# Mutating a nanobody against a Hyphomicrobiales Pyridoxamine 5'-phosphate oxidase N-terminal domain-containing protein

The target here is a Pyridoxamine 5'-phosphate oxidase N-terminal domain-containing protein from Hyphomicrobiales, and the binder is a 123-residue nanobody. Structures and binding outcomes alike are computed by a prediction model; nothing was measured in an assay.

Target sequence: MGRQFTGIEPEHRAFIERQKIFFVASAPPKGRINVSPKGLSSFRVLGESDVAYLDCTGSGSETRAHLSASEDKRLTIMFCAFDGPPMILRLYGEGRSLMRGTPEYSDLVSEFEDIAGVRQIVRLSVDLVQTSCGMGVPLFDYKQERGSLIRYWTAQGVSNLRKYWGLKNMKSIDGLPTGFVPDSMAPPV

Starting nanobody: QVQLVESGGGLVQAGGSLRLSCAASESISSFHSIGWFRQAPGPEREFVATIQMKSGTTYYRNSVKGRFTISRDNAKNTVYLQMNNMKPEDTAVYYCAAAKKPAVDRPEKYDYWGQGTQVTVSS

Predicted starting complex, target first:
């Protein structure tokens, strides 16, 4: 039924790579818990205890604020099956935000397609993998990627993206600073 | 042609140490990743460790964390694997591998492979 593992096993990796969506949860020492949906085209398994995802710009910036505010850097990523055999898989560990201009960002960004609107890469050092049955999760048929976020930021261009970061991405809903620096986050023109 | 040559393999008692070297025929900084894989009898090559050349970021198989250390010496065009507190299950042929694009633990992502060096851990 439910099991715990110290690392990502081959069957877990295959399951993760089939999923179209995943959910990222973070929390500050005090304040609201965040849960964010992310598309799986943005997720990469790097090893038994290492994963990363490409974080595209949206109105919420909770994850970076929470990682900045916390010493323990708690981050959880959840996958669940919406087709085939039921399963829920959770990755627990410490998150780290990687910014453009750092060597770690440069090493990982080529794992991902070049897309408009990227603001960071989030890496998770996994210390626990948990599976559970997922029999309560409904079945869905996958239709297609929505695509609208990438088209929006492609149309807006880098200058408007930088302005958006300064206007909407500087604080969490609890007022915690994210530490984003819009002028340093955009690709060079 | 890129060539990778492993050295430093041999026989060691359980609990002992060995250091493997991987010498490259071109600058190691020209690769994105250089790593170590191992193969006991059977078809699969098992990931051991990788270092990413730009950042110096390292990744390890969980069973070797805390015992093995991957490092590099750019001046000598060499990547090392320091193996401490060795166990019989570490017995394998160890391969150095290099990739021009991002690679960590998936052997199919590595473009260049050495010929391998035998490591045997006796109990």
């Amino acid at each position: 039924m439910g099991r715990q593992f110290t690392g990502i096993e081959p069957e877990h990796r295959a399951f993760i790579e089939r999923q179209k969506i995943f959910f990222v949860a973070s929390a500050p020492p005090k304040g609201r818990i965040n849960v964010s949906p992310k598309g799986l085209s943005s997720f990469r398994v790097l090893g038994e205890s290492d994963v990363a995802y490409l974080d595209c710009t949206g109105s919420g910036s909770e994850t970076r604020a929470h990682l900045s505010a916390s010493e323990d850097k708690r981050l959880t990523i959840m996958f669940c099956a919406f087709d085939g055999p039921p399963m829920i898989l959770r990755l627990y560990g410490e998150g780290r935000s990687l910014m453009r201009g750092t060597p770690e960002y440069s090493d990982l960004v080529s794992e991902f397609e070049d897309i408009a609107g990227v603001r960071q890469i989030v890496r998770l050092s996994v210390d626990l993998v948990q599976t559970s049955c997922g029999m309560g999760v409904p079945l869905f048929d996958y239709k297609q990627e929505r695509g609208s976020l990438i088209r929006y930021w492609t149309a807006q261009g880098v200058s408007n993206l930088r302005k958006y970061w300064g206007l909407k991405n500087m604080k969490s809903i609890d007022g915690l600073p994210t530490g984003f620096v819009p002028d340093s986050m955009a690709p060079p023109v | 042609q890129v060539q990778l040559v492993e050295s430093g393999g041999g026989l060691v008692q359980a609990g002992g140490s060995l250091r493997l070297s991987c010498a490259a025929s071109e600058s190691i900084s020209s690769f994105h990743s250089i790593g170590w894989f191992r193969q006991a009898p059977g078809p699969e090559r098992e990931f051991v460790a990788t270092i990413q050349m730009k950042s110096g970021t390292t990744y390890y198989r969980n069973s070797v964390k805390g015992r093995f250390t991957i490092s590099r010496d750019n001046a000598k065009n060499t990547v090392y694997l320091q193996m401490n507190n060795m166990k019989p299950e570490d017995t394998a042929v160890y391969y150095c591998a290099a990739a021009k694009k991002p690679a960590v633990d998936r052997p199919e992502k590595y473009d260049y492979w050495g010929q391998g060096t035998q490591v045997t851990v006796s109990s």

Numbering runs sequentially along each chain, not by an antibody scheme. In the starting model, all three CDRs touched the target. His32 in CDR1 and Gln52 and Ser55 in CDR2 met target Asp107, which lies on a helix, and Ser55 also packed on Pro103 and Glu104. Tyr59 in CDR2 covered target Leu46, Asp50 and Arg123, while framework Asn62 bonded to the loops at Thr6, Glu48 and Ser49. In CDR3, Pro102 sat against Ser110 and Glu111, Val104 against Leu46, Asp105 paired with Arg13, and Arg106 paired with Glu17.

Each round mutated the parent sequence, meaning the best design so far, and a mutation was kept only if the prediction improved.

## Serine 55 to asparagine, tyrosine 59 to glycine

This double mutation in CDR2 scored below the parent sequence in the prediction, so neither change was kept. Ser55 had hydrogen-bonded to target Asp107 through both backbone and side chain, and Tyr59 had packed on Leu46, Asp50 and Arg123. Neither replacement was placed reliably by the model. Glycine has no side chain to replace the tyrosine's packing, which probably hurt, but the round cannot separate the two changes.

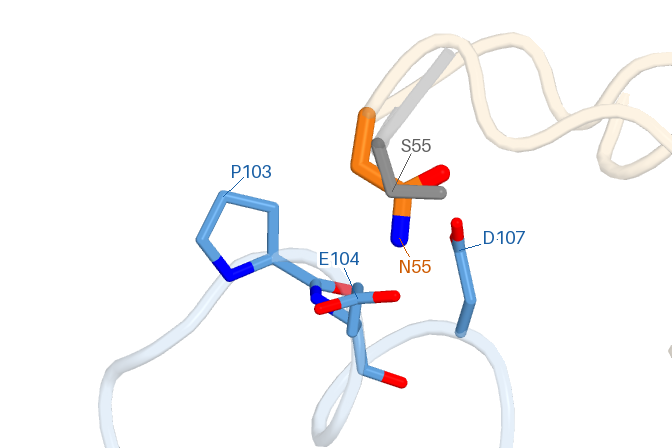
Serine 55 to asparagine near target Pro103, Glu104 and Asp107, with the old side chain gray, the new one orange and the target's residues blue. Here and below, any dashes link polar atoms that lie close in one sampled model; the text counts only contacts that most of the models share.

## Arginine 106 to aspartate

This CDR3 mutation brought a predicted loss, and Arg106 stayed. The arginine had formed a salt bridge with target Glu17 while lying close to the like-charged Arg13. Aspartate had no dependable position in the model. A negative side chain cannot pair with Glu17 and would be expected to repel it, which fits the result.

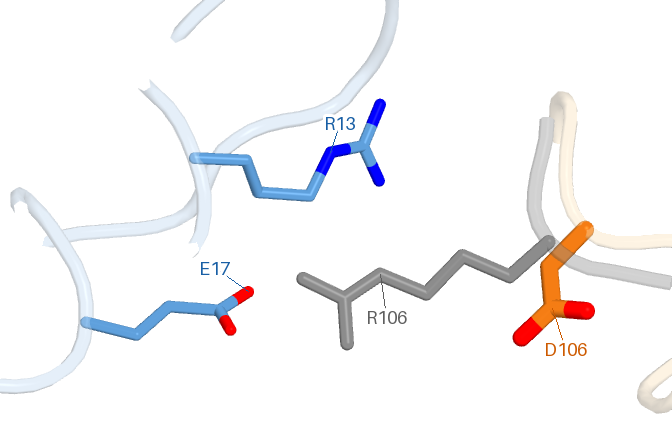
Arginine 106 to aspartate near target Arg13 and Glu17.

## Tyrosine 59 to histidine

On its own, this mutation came out behind in the prediction, and the tyrosine was retained. Tyr59 had packed on target Leu46, Asp50 and Arg123; the model gave His59 no settled placement. Histidine is smaller and more polar, so it probably covers Leu46 less well.

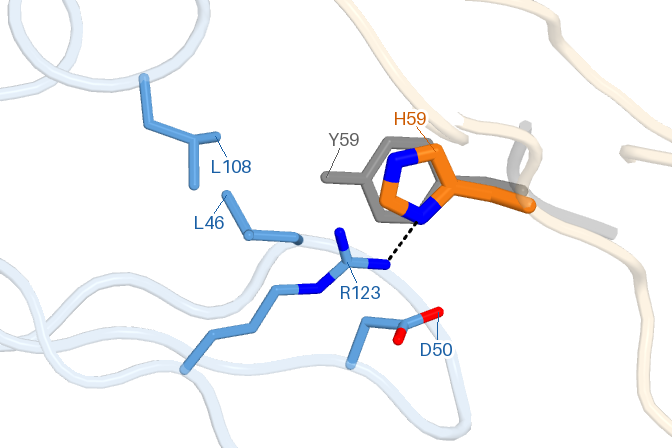
Tyrosine 59 to histidine near target Leu46, Asp50, Leu108 and Arg123.

## Glutamine 52 to tryptophan

Computed binding went up with this CDR2 mutation, and Trp52 joined the parent sequence. Gln52 had packed only on target Asp107, whereas Trp52 packed on both Asp107 and Leu108. A large aromatic ring offers more nonpolar surface to a leucine than an amide does, the likely source of the gain.

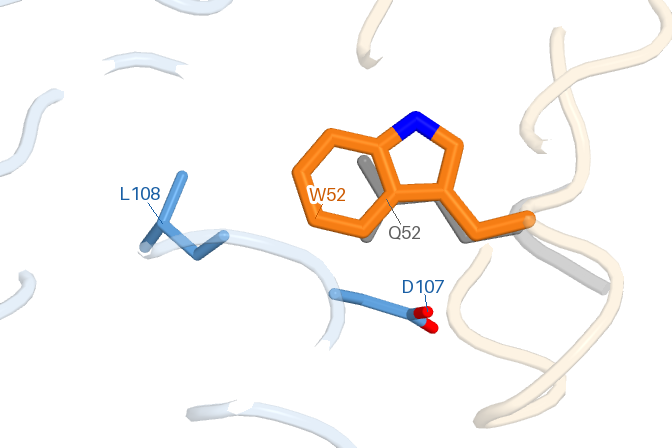
Glutamine 52 to tryptophan near target Asp107 and Leu108.

## Histidine 32 to arginine, lysine 54 to arginine

This pair, one in CDR1 and one in CDR2, scored above the parent sequence in the prediction, and both arginines were carried forward. His32 had packed on target Asp107 and bonded to its backbone; Arg32 formed a salt bridge with Asp107 instead. Residue 54 made only marginal contact before and after, moving from the Ser106 and Asp107 area to Pro103 and Asp107. Pro102 now touched Asp107 rather than Glu111. The new charge pairing plausibly helped, though the mutations were not tested apart.

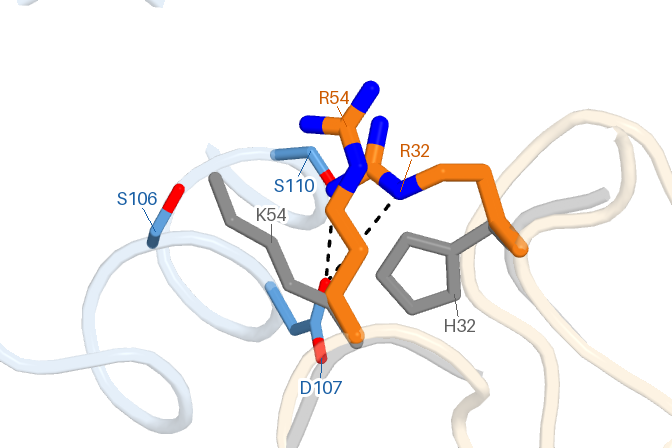
Histidine 32 to arginine and lysine 54 to arginine near target Ser106, Asp107 and Ser110.

## Arginine 54 to serine, serine 55 to threonine, tyrosine 59 to arginine

For this CDR2 triple mutation the prediction showed a large loss, and the parent sequence was unchanged. Arg54 had brushed Pro103 and Asp107, Ser55 had bonded to Asp107, and Tyr59 had packed on Leu46, Asp50 and Arg123. None of the three new residues was positioned with confidence. An arginine at 59 would put positive charge near target Arg123, a probable contributor, but the blame cannot be divided.

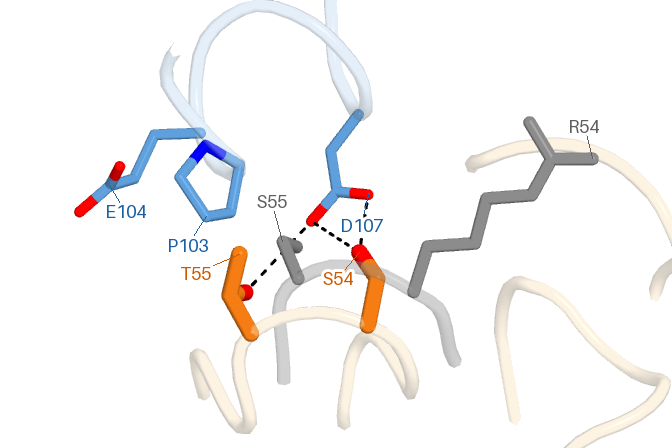
Serine 55 to threonine and arginine 54 to serine near target Pro103, Glu104 and Asp107.

## Proline 102 to phenylalanine

Here too the mutation scored below the parent sequence in the prediction, so Pro102 remained. In CDR3 it had packed on target Asp107 and Ser110. Phe102 turned to Leu46, Leu108 and Glu111, and Trp52 gained contact with Glu104. On paper that is more contact, not less, so the listed contacts do not explain the drop.

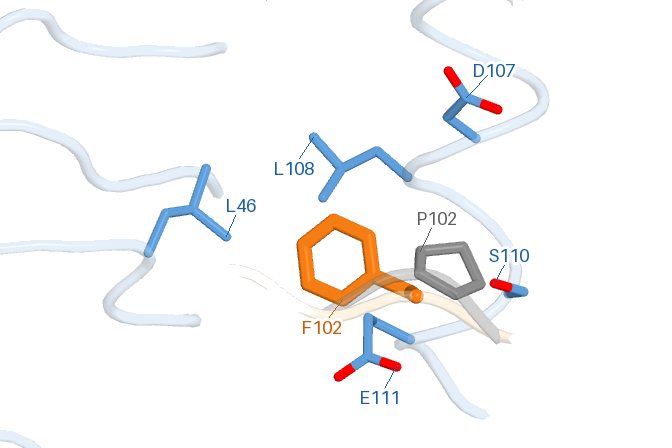
Proline 102 to phenylalanine near target Leu46, Asp107, Leu108, Ser110 and Glu111.

## Arginine 54 to glutamine, valine 104 to isoleucine

Together these mutations gave a predicted loss, and neither was kept. The contacts hardly moved: residue 54 still grazed Pro103 and Asp107, and residue 104 still packed on Leu46. Glutamine lacks the positive charge that suits Asp107, which may matter, but the isoleucine could be at fault as well.

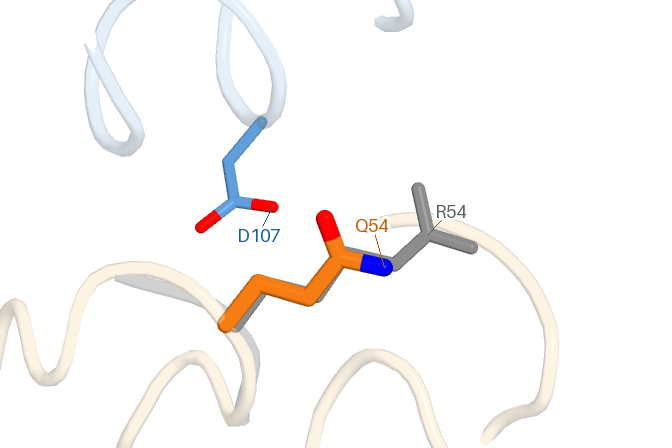
Arginine 54 to glutamine near target Asp107.

## Proline 102 to histidine

Tested alone, this mutation left the design behind the parent sequence in the prediction, and the proline stayed. Pro102 had packed on Asp107 and Ser110, while His102 made only loose contact with Asp107, Ser110 and Glu111. The salt bridge to Asp107 also switched from Arg32 to Arg54. Weaker packing at 102 is a reasonable explanation.

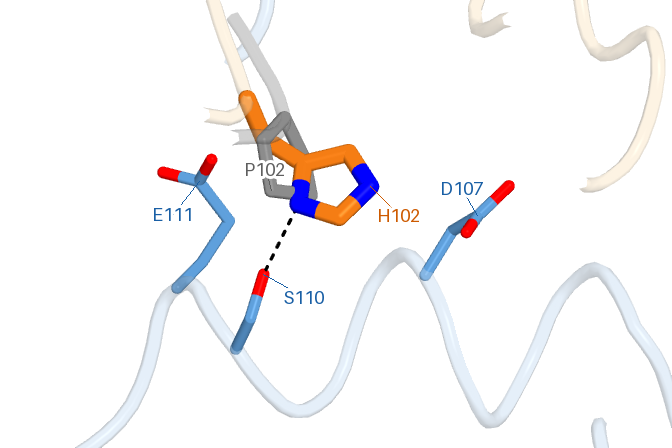
Proline 102 to histidine near target Asp107, Ser110 and Glu111.

## Tyrosine 59 to leucine, lysine 100 to glutamate, proline 102 to histidine

With the same histidine now joined by two other mutations, the design came out ahead in the prediction, and all three entered the parent sequence. Leu59 kept the packing on Leu46 and Asp50 but gave up Arg123. His102 now bonded to the backbone of Asp107 and packed on Asp107, Leu108 and Glu111. Trp52 added Leu46 and Glu104, and Arg54 bonded to Ser106. Residue 100 had no steady target contact either way. Since His102 alone had lost, its partners seem to matter, but which one is unresolved.

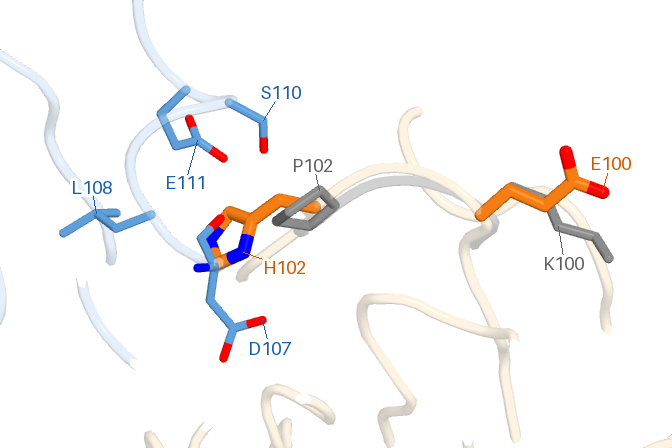
Proline 102 to histidine and lysine 100 to glutamate near target Asp107, Leu108, Ser110 and Glu111.

## Threonine 57 to asparagine, leucine 59 to glutamate

Computed binding went down sharply with this CDR2 pair, and both mutations were dropped. Thr57 had packed on target Glu104, and Leu59 on Leu46 and Asp50. Neither new residue settled into a trustworthy position. Glutamate at 59 would set a negative charge near Asp50 and beside a greasy leucine, a likely problem, though Asn57 was not tested separately.

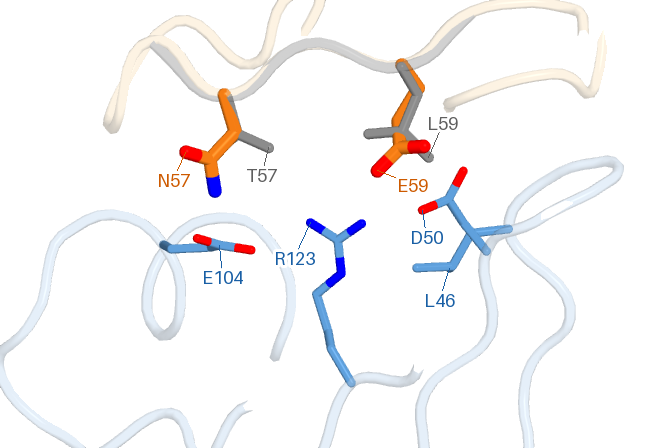
Leucine 59 to glutamate and threonine 57 to asparagine near target Leu46, Asp50, Glu104 and Arg123.

## Aspartate 105 to glycine

This single CDR3 mutation scored far below the parent sequence in the prediction, so Asp105 was retained. It had formed a salt bridge with target Arg13. Glycine has no side chain with which to make one, and the model could not place it reliably. Losing that charge pair is the simplest reading.

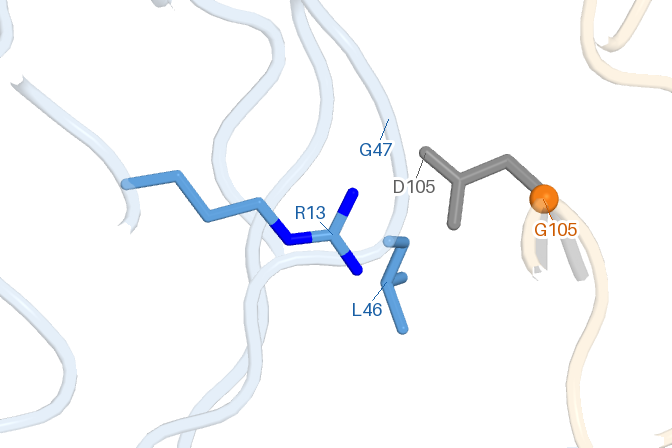
Aspartate 105 to glycine near target Arg13, Leu46 and Gly47.

## Histidine 102 to tyrosine

The tyrosine brought a predicted loss, and His102 stayed. Tyr102 kept the packing on Asp107, Leu108 and Glu111 and added Leu46, but the hydrogen bond to the Asp107 backbone disappeared. That lost bond may outweigh the extra packing.

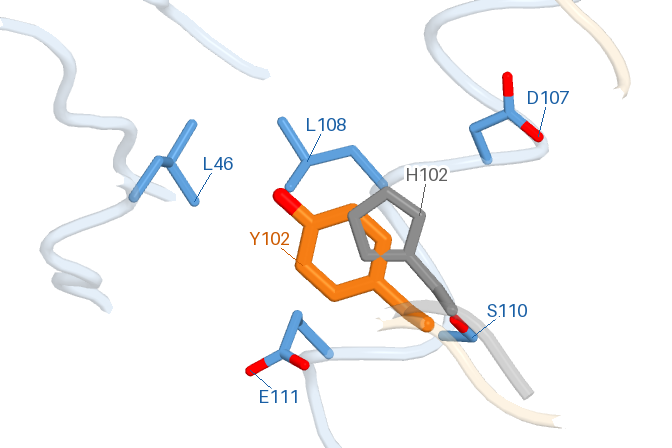
Histidine 102 to tyrosine near target Leu46, Asp107, Leu108, Ser110 and Glu111.

## Arginine 54 to lysine

This mutation, which restored the starting residue, gave a large predicted gain and was carried forward. Arg54 had bonded to Ser106 and packed on Asp107; Lys54 packed on Pro103 and Asp107, and the backbone bond to Asp107 persisted. Around it, Arg32 packed on Asp107 and bonded to Ser110, and the backbone of Lys101 also bonded to Ser110. His102 left Asp107 and Leu108, keeping Glu111. Lysine preserves the positive charge beside Asp107, so the benefit probably lies in the rearranged neighbors.

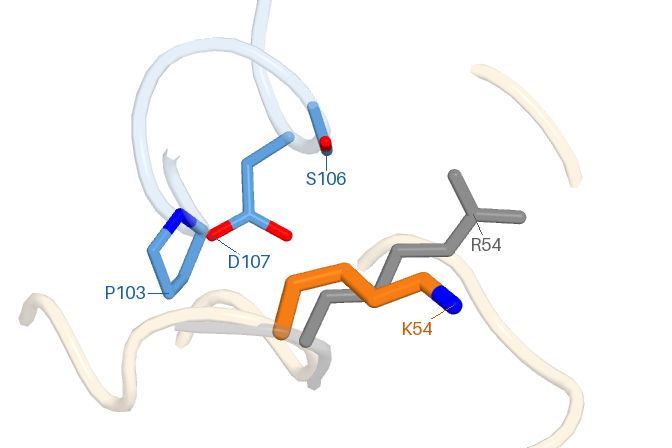
Arginine 54 to lysine near target Pro103, Ser106 and Asp107.

## Histidine 102 to aspartate

In the prediction this mutation fell far behind the parent sequence, and it was discarded. His102 had bonded to and packed on target Glu111. Asp102 had no reliable placement, and its negative charge would be expected to repel Glu111.

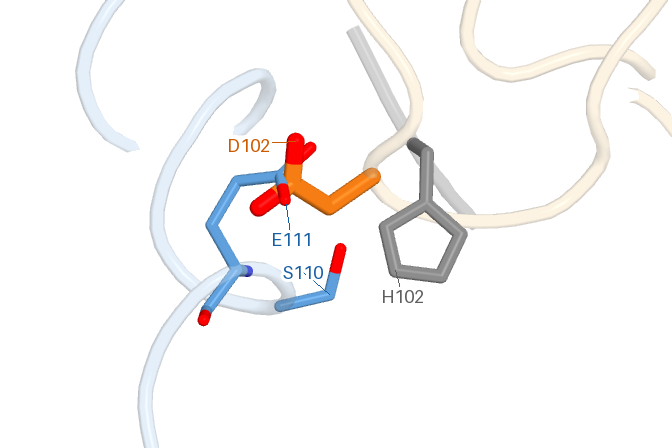
Histidine 102 to aspartate near target Ser110 and Glu111.

## Arginine 32 to histidine

Putting the starting histidine back caused a large predicted loss, so Arg32 stayed. Arg32 had packed on Asp107 and bonded to Ser110. His32 still packed on Asp107 and bonded to its backbone, but the Ser110 bond was gone. Trp52 also lost Leu46 and Glu104, and Lys54 lost Pro103. Histidine is shorter and usually less charged, which may leave this acidic patch less well answered.

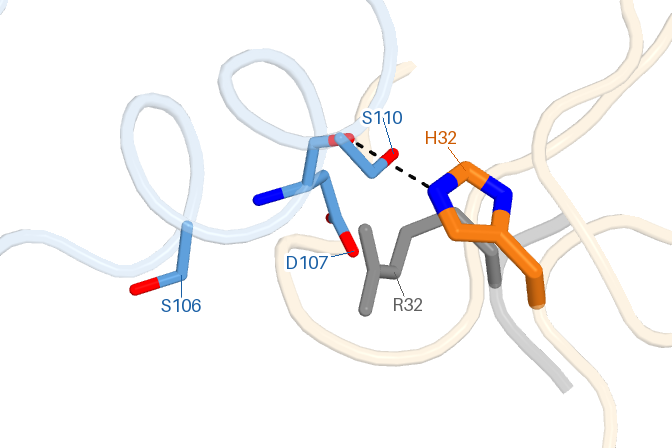
Arginine 32 to histidine near target Ser106, Asp107 and Ser110.

## Tryptophan 52 to phenylalanine, serine 55 to aspartate, leucine 59 to valine

This CDR2 triple mutation scored far below the parent sequence in the prediction, and none of it was kept. Trp52 had packed on Leu46, Glu104, Asp107 and Leu108, Ser55 had bonded to Asp107, and Leu59 had packed on Leu46 and Asp50. The model placed none of the replacements dependably. Aspartate at 55 would bring negative charge up to Glu104 and Asp107, a probable cost, but the other two changes may share it.

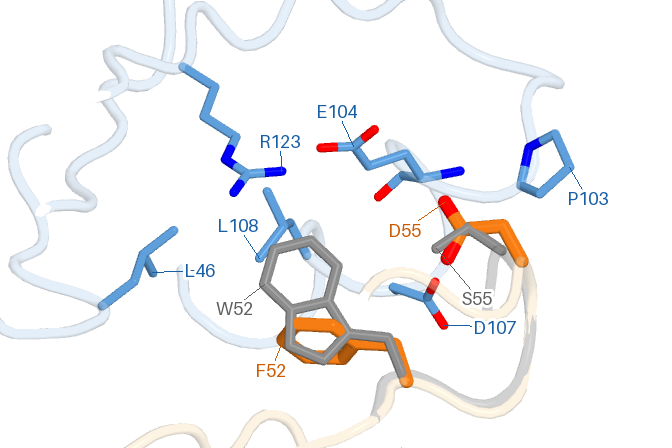
Tryptophan 52 to phenylalanine and serine 55 to aspartate near target Leu46, Pro103, Glu104, Asp107, Leu108 and Arg123.

## Methionine 53 to arginine, serine 55 to methionine, valine 104 to methionine

Computed binding dropped steeply with these three mutations, and the parent sequence stood. Met53 had only grazed Asp107, Ser55 had bonded to it, and Val104 had packed on Leu46. No new side chain found a convincing position. Methionine at 55 cannot replace serine's side-chain hydrogen bond, a likely factor among three.

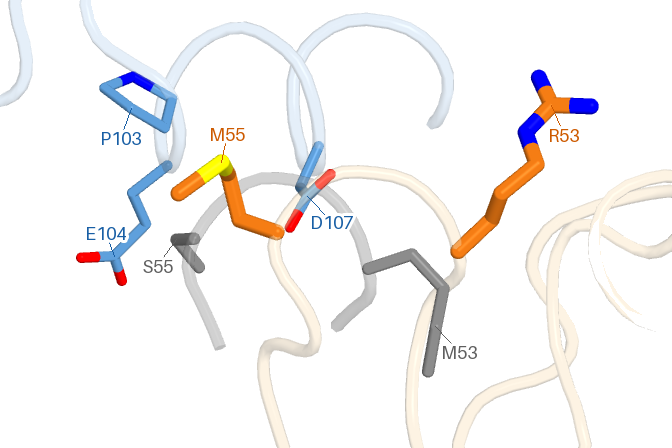
Serine 55 to methionine and methionine 53 to arginine near target Pro103, Glu104 and Asp107.

## The final design

The best design was therefore the parent sequence left by the arginine 54 to lysine round. It differs from the start by Arg32, Trp52, Leu59, Glu100 and His102, and its predicted gain over the start is large.

Final nanobody: QVQLVESGGGLVQAGGSLRLSCAASESISSFRSIGWFRQAPGPEREFVATIWMKSGTTLYRNSVKGRFTISRDNAKNTVYLQMNNMKPEDTAVYYCAAAEKHAVDRPEKYDYWGQGTQVTVSS

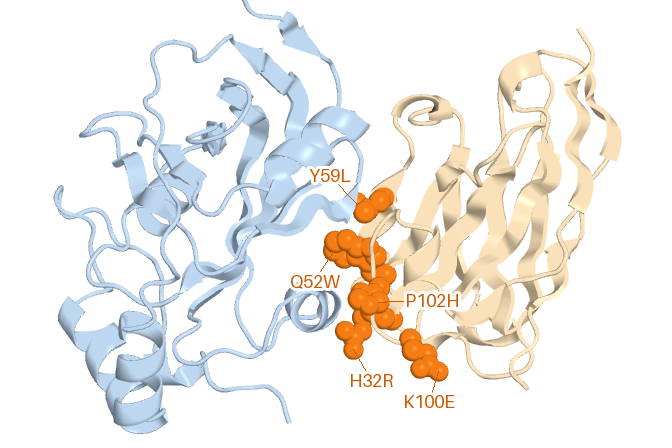
The whole final complex, with the target pale blue, the binder pale orange and the side chains that differ from the start shown as orange spheres.

## What this target wants from a binder

The predictions favor a binder that answers the acidic helix around target Asp107 with positive charge and close packing. At 32, arginine was clearly favored over histidine in the final setting. At 54, lysine beat arginine once the other changes were in place; glutamine and serine lost only in combinations.

Position 52 favors a broad aromatic: tryptophan beat glutamine directly, while phenylalanine failed only alongside other changes. Position 55 is best left as serine, since asparagine, threonine, aspartate and methionine all lost, though never alone. Position 59, over Leu46 and Asp50, held leucine in the best design; histidine lost to tyrosine there, and glycine, arginine, glutamate and valine all sat in losing combinations.

In CDR3, keep Asp105 for target Arg13 and Arg106 for target Glu17. Position 102 depends on context: histidine lost alone but belonged to a winning trio, after which tyrosine and aspartate both lost. Valine at 104 suits Leu46, and the larger isoleucine and methionine appeared only in losing sets. The role of Glu100 remains open.

Above all, avoid negative charge facing Glu17, Asp107 or Glu111, and avoid giving up side chains that already pair with the target's charges.